The target is an N-acetyltransferase domain-containing protein, or possibly one domain of it: MTEYKDSLAESFKAGVTTVRNDKFHRYELHVDGELAVISQFLDKPGHIDFIHTETKPQFNGQGLAKVLAHFALDDVVASGKRIIPHCPYIAAYLKKHEGYEQDVDWPAEMPVGEPDNE

The starting binder is a nanobody, numbered sequentially along its chain: QVQLVESGGGLVQAGGSLRLSCAASGRTFLISNMGWFRQAQGKEREFVATISTVFGTTYYTNSVKGRFTISRDDATNTVYLQMNSLKPEDTAIYYCAARLFSSTEGGTEPGGYAYWGQGTQVTVSS

Predicted complex (target, then binder):
């Protein structure tokens, strides 16, 4: 609890803001107003399906994608939806961080086709 | 689903230039990367270049660095491959491809791409 709160406060002190952008179907992390990290998703019945995470190259290596993943996963759980981690970054994050085990539906295989919205 | 349509191929003399285009349509907001692959007669399909859809991060195979430039127009969901200083060994069918699930790196393997165009022939004469 204490370390969790300290990590979030530290992220915001660095001029970091996190937001869900439903227009572009993604979670966003901004540094001093500049978009630095995104995690794209599909909003499915009962699920948020994470499909792509990308960091702007100038922000690589600063742990920002980890900050965004934490924010995004907490937001999904708070909304009452389950997580599908098709995105390799989100999948790796979930394997390294406890607390989401009961909220995750792991895909059986990495799909190469269109994400299901049909 | 996503459809990809290539254009811009043709016959050009060595040292010349061509610009390939790939227009993506359909549910294009799901695409994480777009790229170009090529296949010469009798050879396996090989990676040429890729570009990420949000930040435009590019990666090229070594044999084309400095000669080819990949770019993307977000407004039209079109990816371009500007090919300069063309050599006979660049002769191939060029395929546009789109990837749905990716990290910020990688994407050089054809098996990770879900959608493919029909291909456009590029022939470089000596």
């Amino acid at each position: 609890m204490t370390e969790y709160k300290d990590s979030l406060a530290e992220s915001f002190k660095a001029g970091v803001t996190t937001v869900r952008n439903d227009k572009f179907h993604r979670y966003e992390l901004h540094v001093d107003g500049e978009l630095a990290v995104i995690s794209q998703f599909l909003d499915k019945p009962g699920h948020i399906d994470f499909i792509h995470t990308e960091t702007k190259p100038q922000f690589n290596g600063q742990g920002l994608a980890k900050v965004l993943a934490h924010f995004a996963l907490d937001d999904v759980v708070a909304s009452g939806k389950r997580i599908i981690p098709h995105c390799p970054y989100i999948a790796a994050y979930l394997k390294k961080h406890e607390g989401y085990e009961q909220d995750v539906d792991w895909p059986a295989e990495m799909p190469v086709g269109e994400p299901d919205n049909e | 689903q996503v459809q990809l349509v290539e254009s811009g191929g043709g016959l050009v003399q060595a040292g010349g230039s061509l610009r390939l285009s790939c227009a993506a349509s359909g549910r294009t907001f799901l695409i994480s990367n777009m790229g170009w692959f090529r296949q010469a007669q009798g050879k396996e399909r090989e990676f040429v270049a890729t570009i990420s859809t949000v930040f435009g991060t590019t990666y090229y195979t070594n044999s084309v660095k400095g000669r080819f430039t990949i770019s993307r127009d977000d407004a039209t969901n079109t990816v371009y491959l500007q090919m300069n200083s063309l050599k006979p060994e660049d002769t191939a069918i060029y395929y546009c491809a789109a990837r749905l699930f990716s990290s910020t790196e990688g994407g050089t393997e054809p098996g990770g791409y879900a959608y493919w165009g029909q291909g456009t022939q590029v022939t470089v004469s000596s």

The structures and outcomes here are computed rather than measured, so real binding may differ.

## Leu30 to Trp

Q: In the nanobody's CDR1, Leu30 rests against target Leu42. What happens when it becomes Trp?

A: The calculation strongly disfavors the mutant and finds no reliable binding pose. The bulky indole may not fit where leucine did. The starting design remains the current lead.

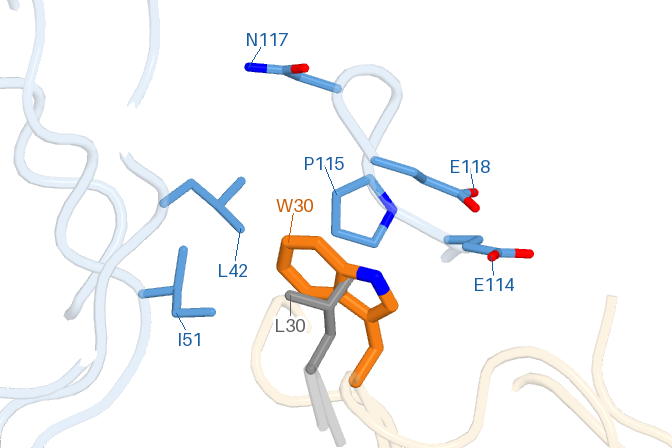
Leu30 to Trp near target Leu42 and Ile51, with the old side chain gray, the new one orange and target residues blue. Dashes in these pictures mark polar contacts in a single prediction; a bond that most other predictions lack is treated as absent in the text.

## Phe55 to Lys

Q: Phe55 in CDR2 lies across target Leu35 through Ile38 and Glu54 through Lys56, and its backbone hydrogen bonds to that Glu54. How does Lys fare here?

A: It ranks far lower, with no dependable pose, and is dropped. A flexible, charged side chain is probably a poor cover for this partly hydrophobic strand surface.

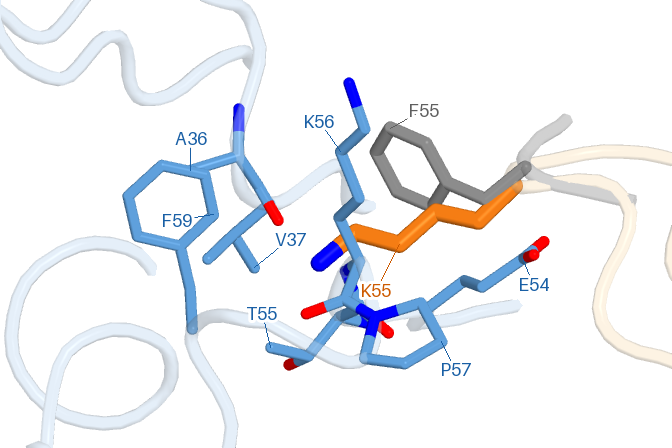
Phe55 to Lys, overlaid on the lead's pose, near target Ala36, Val37 and Glu54.

## Phe55 to Met

Q: What about changing Phe55 to Met, a nonpolar residue, over the same target strands?

A: Predicted binding is much weaker, and the model cannot place the nanobody with confidence. Hydrophobicity alone seems insufficient, suggesting that the flat, rigid ring matters. Phe55 stays.

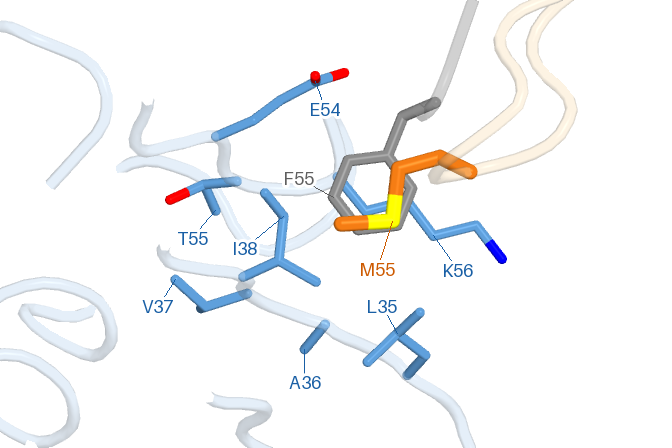
Phe55 to Met beside target Leu35, Ile38 and Glu54.

## Thr53 to Ser and Thr104 to Ser

Q: Thr53 in CDR2 grazes target Glu54, while Thr104 in CDR3 packs against it. What if both become Ser?

A: The pair ranks higher and becomes the current lead. Ser53 lightly touches target His52 and Glu54, and Ser104 makes a backbone-to-backbone hydrogen bond with target Thr53. Losing a methyl group may let CDR3 settle against the strand, but neither substitution can be credited separately.

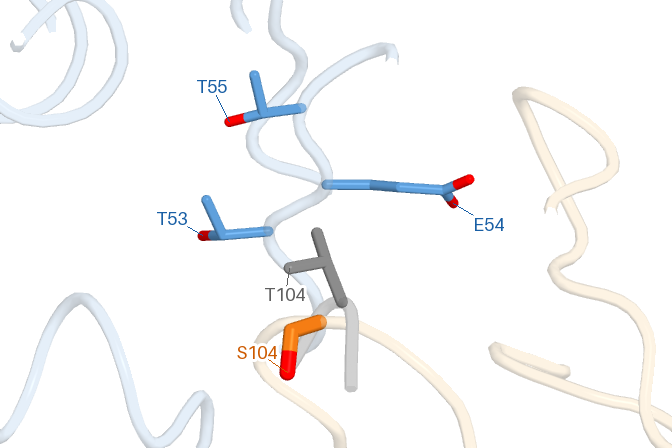
Thr104 to Ser beside target Thr53, Glu54 and Thr55.

## Asn33 to Arg

Q: Asn33 in CDR1 has no consistent contact with the target. What does Arg do in its place?

A: The ranking is essentially unchanged, so Asn33 stays. Arg finds no steady partner either, and the nanobody's Phe55 loses contact with target Val37.

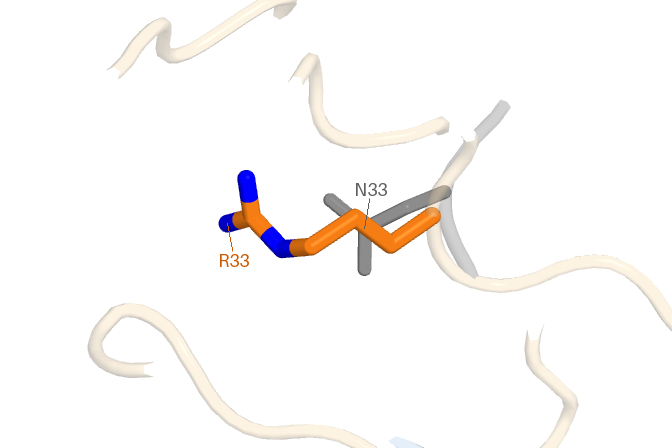
Asn33 to Arg, with no target residue close enough to draw.

## Phe101 to Tyr

Q: Phe101 in CDR3 sits against target Ile51, His86, Met110 and Pro111. What is the effect of Tyr, which adds a hydroxyl?

A: The modelled interaction gets stronger, and Tyr101 joins the lead. The ring keeps target Ile51, His86 and Pro111 but leaves Met110, while the nanobody's Phe55 slips off target Val37. These contacts do not explain the gain.

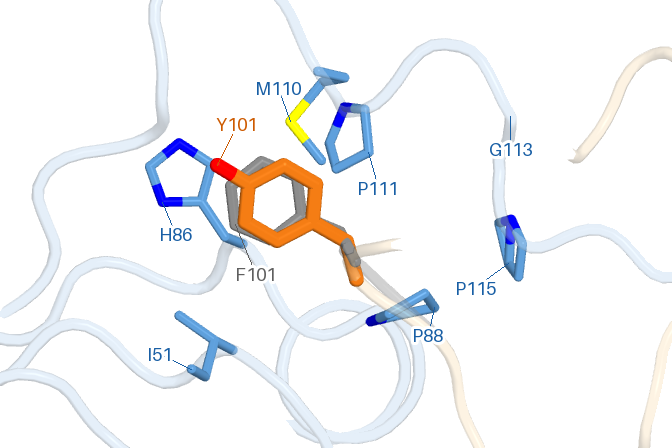
Phe101 to Tyr among target Ile51, His86, Met110 and Pro111.

## Ser32 to Asn

Q: Ser32 in CDR1 leans on target His52. How does Asn compare?

A: The calculation favors it, and it is carried forward. Asn32 still meets target His52, while the nanobody's Ser52 gains packing against target Glu54 and its Leu100 against target Ile51. The larger amide may help seat the other loops.

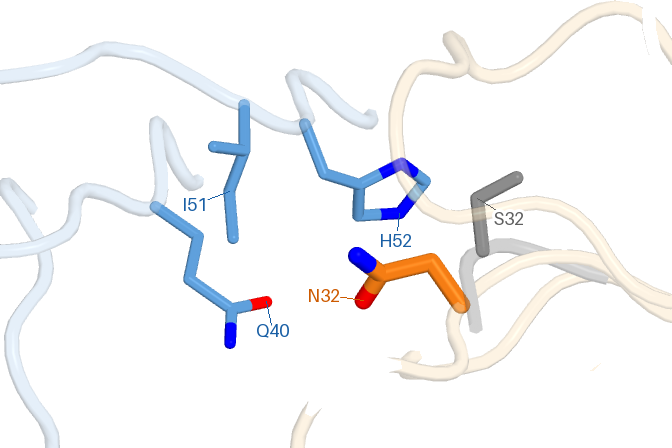
Ser32 to Asn near target Gln40, Ile51 and His52.

## Ser53 to Leu

Q: In the current lead, Ser53 hydrogen bonds to target His52. What follows when it becomes Leu?

A: The substitution is predicted to strengthen binding and is kept. Leu53 has no steady target contact. The nanobody's Ser52 loses its packing against target Glu54, and its Val54 and Phe55 lose their backbone hydrogen bonds to that residue.

In exchange, the nanobody's Phe29 gains packing against target His25 and a backbone hydrogen bond to Gln40, and its Tyr101 hydrogen bonds to target Asp49. The benefit is probably indirect, through a change in how the loops sit.

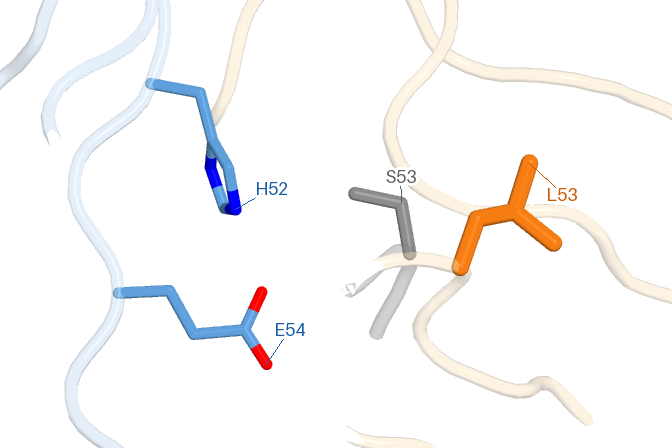
Ser53 to Leu near target His52 and Glu54.

## Gly112 to Ser

Q: The nanobody's Gly112, in CDR3, only brushes the target's Val112. What does changing it to Ser do?

A: The mutant ranks lower and is set aside. The light contact persists, but a salt bridge between the nanobody's Arg27 and target Glu114 disappears. Glycine may allow a loop shape that helps keep this edge of the interface aligned.

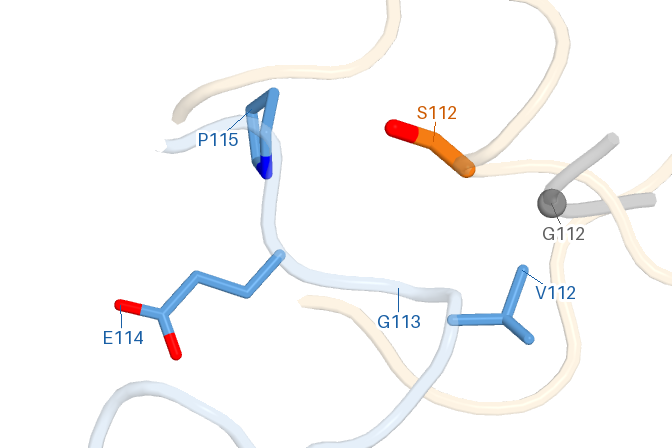
Gly112 to Ser beside target Val112, Gly113 and Glu114.

## Tyr101 to Phe

Q: Tyr101 now hydrogen bonds to target Asp49 and packs against Ile51, His86 and Pro111. What if it returns to Phe?

A: The modelled interaction gets weaker, so Tyr101 stays. Phe preserves the packing but cannot bond to Asp49. The nanobody's Arg27 also loses its salt bridge, although its Ser102 gains a hydrogen bond to the backbone of target Thr53.

Both comparisons favor the hydroxyl. The Asp49 bond probably contributes, but Tyr was preferred even before that bond appeared.

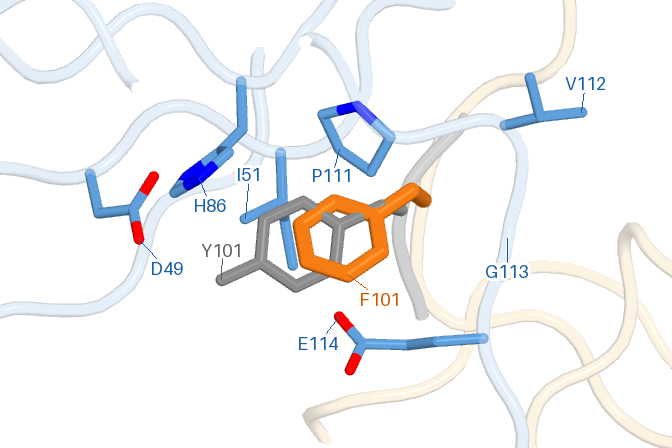
Tyr101 to Phe near target Asp49, Ile51, His86 and Pro111.

## Phe55 to Asn

Q: Phe55 currently covers target Leu35, Ala36 and Glu54 through Lys56. How does Asn do there?

A: It is heavily disfavored by the calculation, with no trustworthy pose, and is discarded. A small polar amide probably cannot replace the ring's broad nonpolar face.

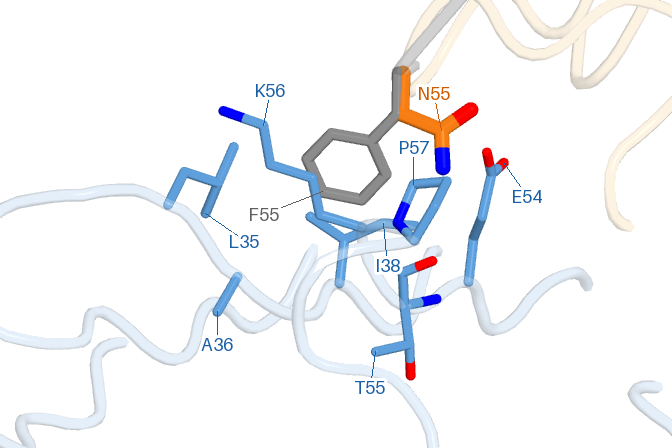
Phe55 to Asn, overlaid on the lead's pose, near target Leu35, Ala36 and Glu54.

## Ser103 to Val

Q: Ser103 in CDR3 makes glancing contact with target Pro88. Does Val change anything?

A: The mutant ranks about level with the lead, which keeps Ser103. Val only skims Pro88 too, so its extra nonpolar surface apparently goes unused.

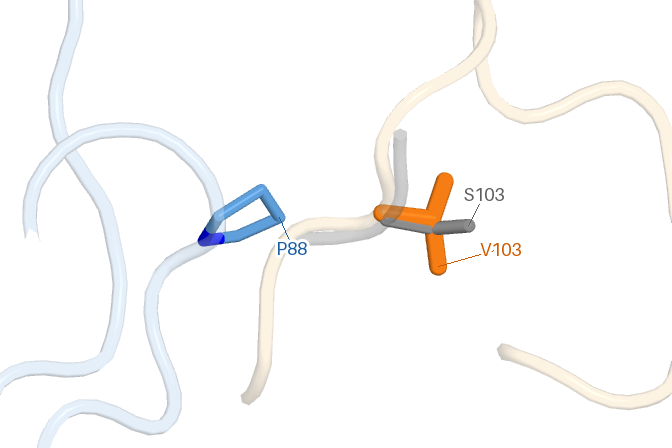
Ser103 to Val beside target Pro88.

## Phe55 to His

Q: Changing Phe55 to His puts a different aromatic ring against target Leu35, Ala36 and the neighboring strand. How does it rank?

A: Far lower, without a confident placement, so Phe55 is retained. Imidazole is smaller and more polar. Together with Lys, Met and Asn, this suggests that the site needs both ring shape and hydrophobicity.

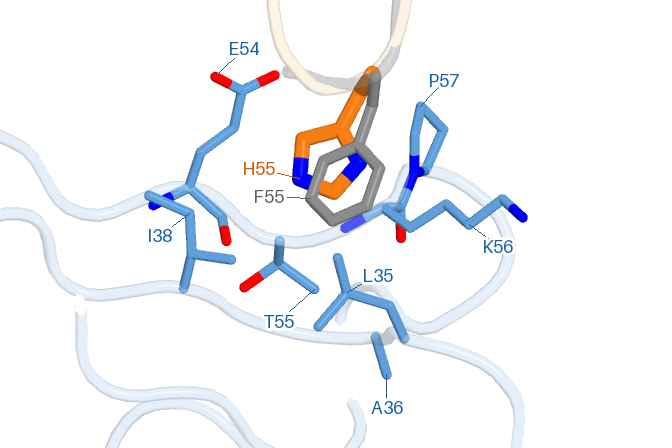
Phe55 to His, overlaid on the lead's pose, near target Leu35, Ala36 and Glu54.

## Ile31 to His

Q: Ile31 in CDR1 just reaches target Gln40. What happens with His?

A: It is predicted to weaken binding sharply and is not kept. His31 packs against Gln40 and hydrogen bonds to it, but the pose shifts. In CDR2, Val54 and Phe55 regain backbone bonds to target Glu54, and Thr57 meets target Pro57.

Meanwhile, the nanobody's Arg27 loses its salt bridge, and its Phe29 loses its hold on target His25 and Gln40. This roughly reverses the trade seen with Leu53, suggesting that these CDR1 contacts are worth more than the CDR2 backbone bonds.

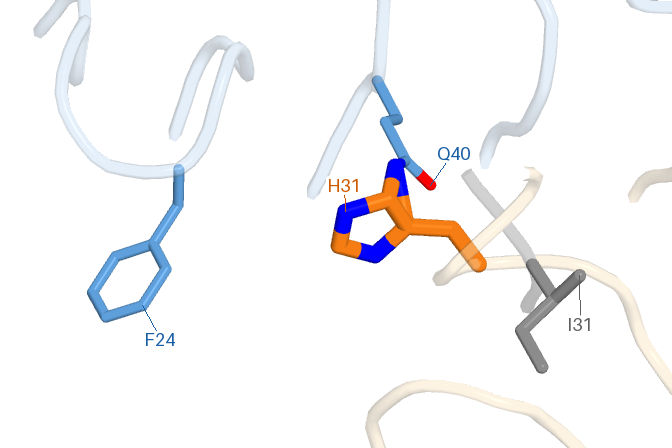
Ile31 to His near target Phe24 and Gln40.

## Asn32 to Asp

Q: Asn32 rests on target His52. How does Asp, similar in shape but negatively charged, compare?

A: The mutant ranks much lower and yields no convincing pose, so Asn32 stays. Since neutral Ser and Asn both fit, the likely problem is burying a charge against an already acidic target.

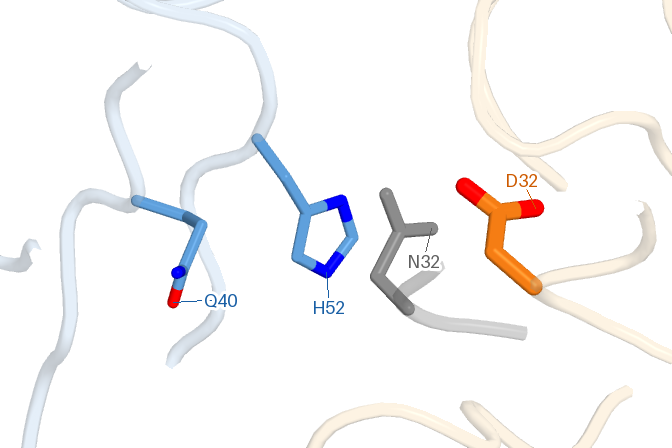
Asn32 to Asp near target Gln40 and His52.

## Tyr113 to Phe

Q: Tyr113 in CDR3 sits at the fringe of target Val112. What does changing it to Phe do?

A: The calculation shows no real preference, and the lead keeps Tyr113. Phe makes the same faint contact, so the hydroxyl seems dispensable. The nanobody's Asn32 gains a hydrogen bond to target Gln40 without lifting the ranking.

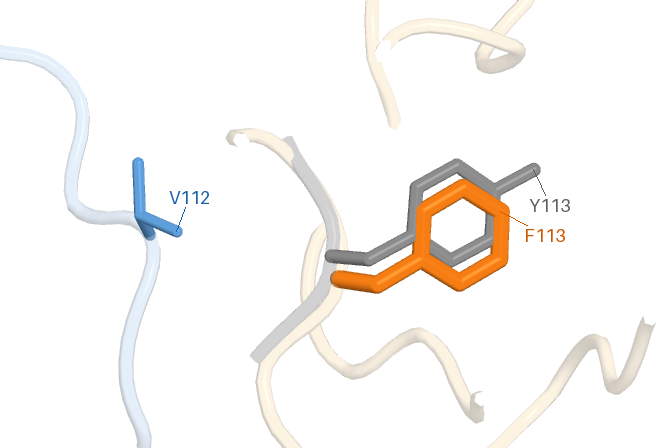
Tyr113 to Phe beside target Val112.

## What the predictions favor

The best design is the lead established by Ser53 to Leu. It ranks far above the start, has a confidently predicted interface, and carries Ser32 to Asn, Thr53 to Leu (by way of Ser), Phe101 to Tyr and Thr104 to Ser.

Its sequence is: QVQLVESGGGLVQAGGSLRLSCAASGRTFLINNMGWFRQAQGKEREFVATISLVFGTTYYTNSVKGRFTISRDDATNTVYLQMNSLKPEDTAIYYCAARLYSSSEGGTEPGGYAYWGQGTQVTVSS

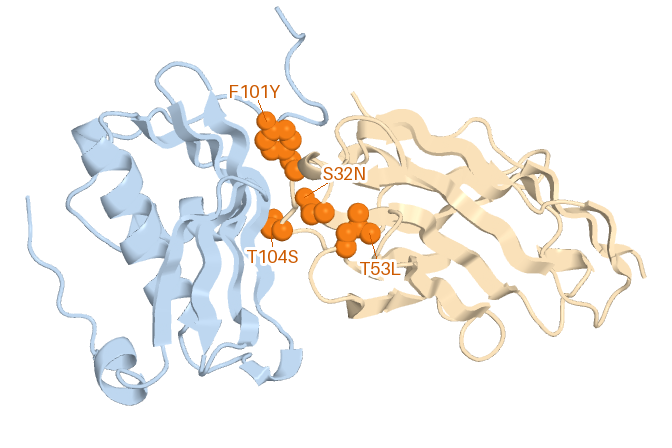
The final complex, with the target pale blue, the nanobody pale orange and side chains that differ from the start as orange spheres.

The predictions favor two aromatic anchors on the nanobody. Position 55 needs a nonpolar ring, Phe among those tried, over target Leu35, Ala36 and Glu54 through Lys56. Position 101 prefers Tyr, with its ring against target Ile51, His86 and Pro111 and its hydroxyl reaching Asp49.

Around these, the calculation favors neutral Asn32 against target His52, Leu53 as an apparently indirect support, and flexible Gly112. Ser104, which ends up against target Pro88, was favored only as part of a pair. The CDR1 contacts from Arg27 to target Glu114, and from Phe29 to target His25 and Gln40, appear worth protecting. Nanobody positions 33, 103 and 113 were indifferent to the substitutions tried.

The changes to avoid, on these predictions, are a charged, polar or flexible replacement for Phe55, Trp at 30, His at 31, Asp at 32 and Ser at 112. A new hydrogen bond is a poor bargain when it comes with a shift that undoes other contacts.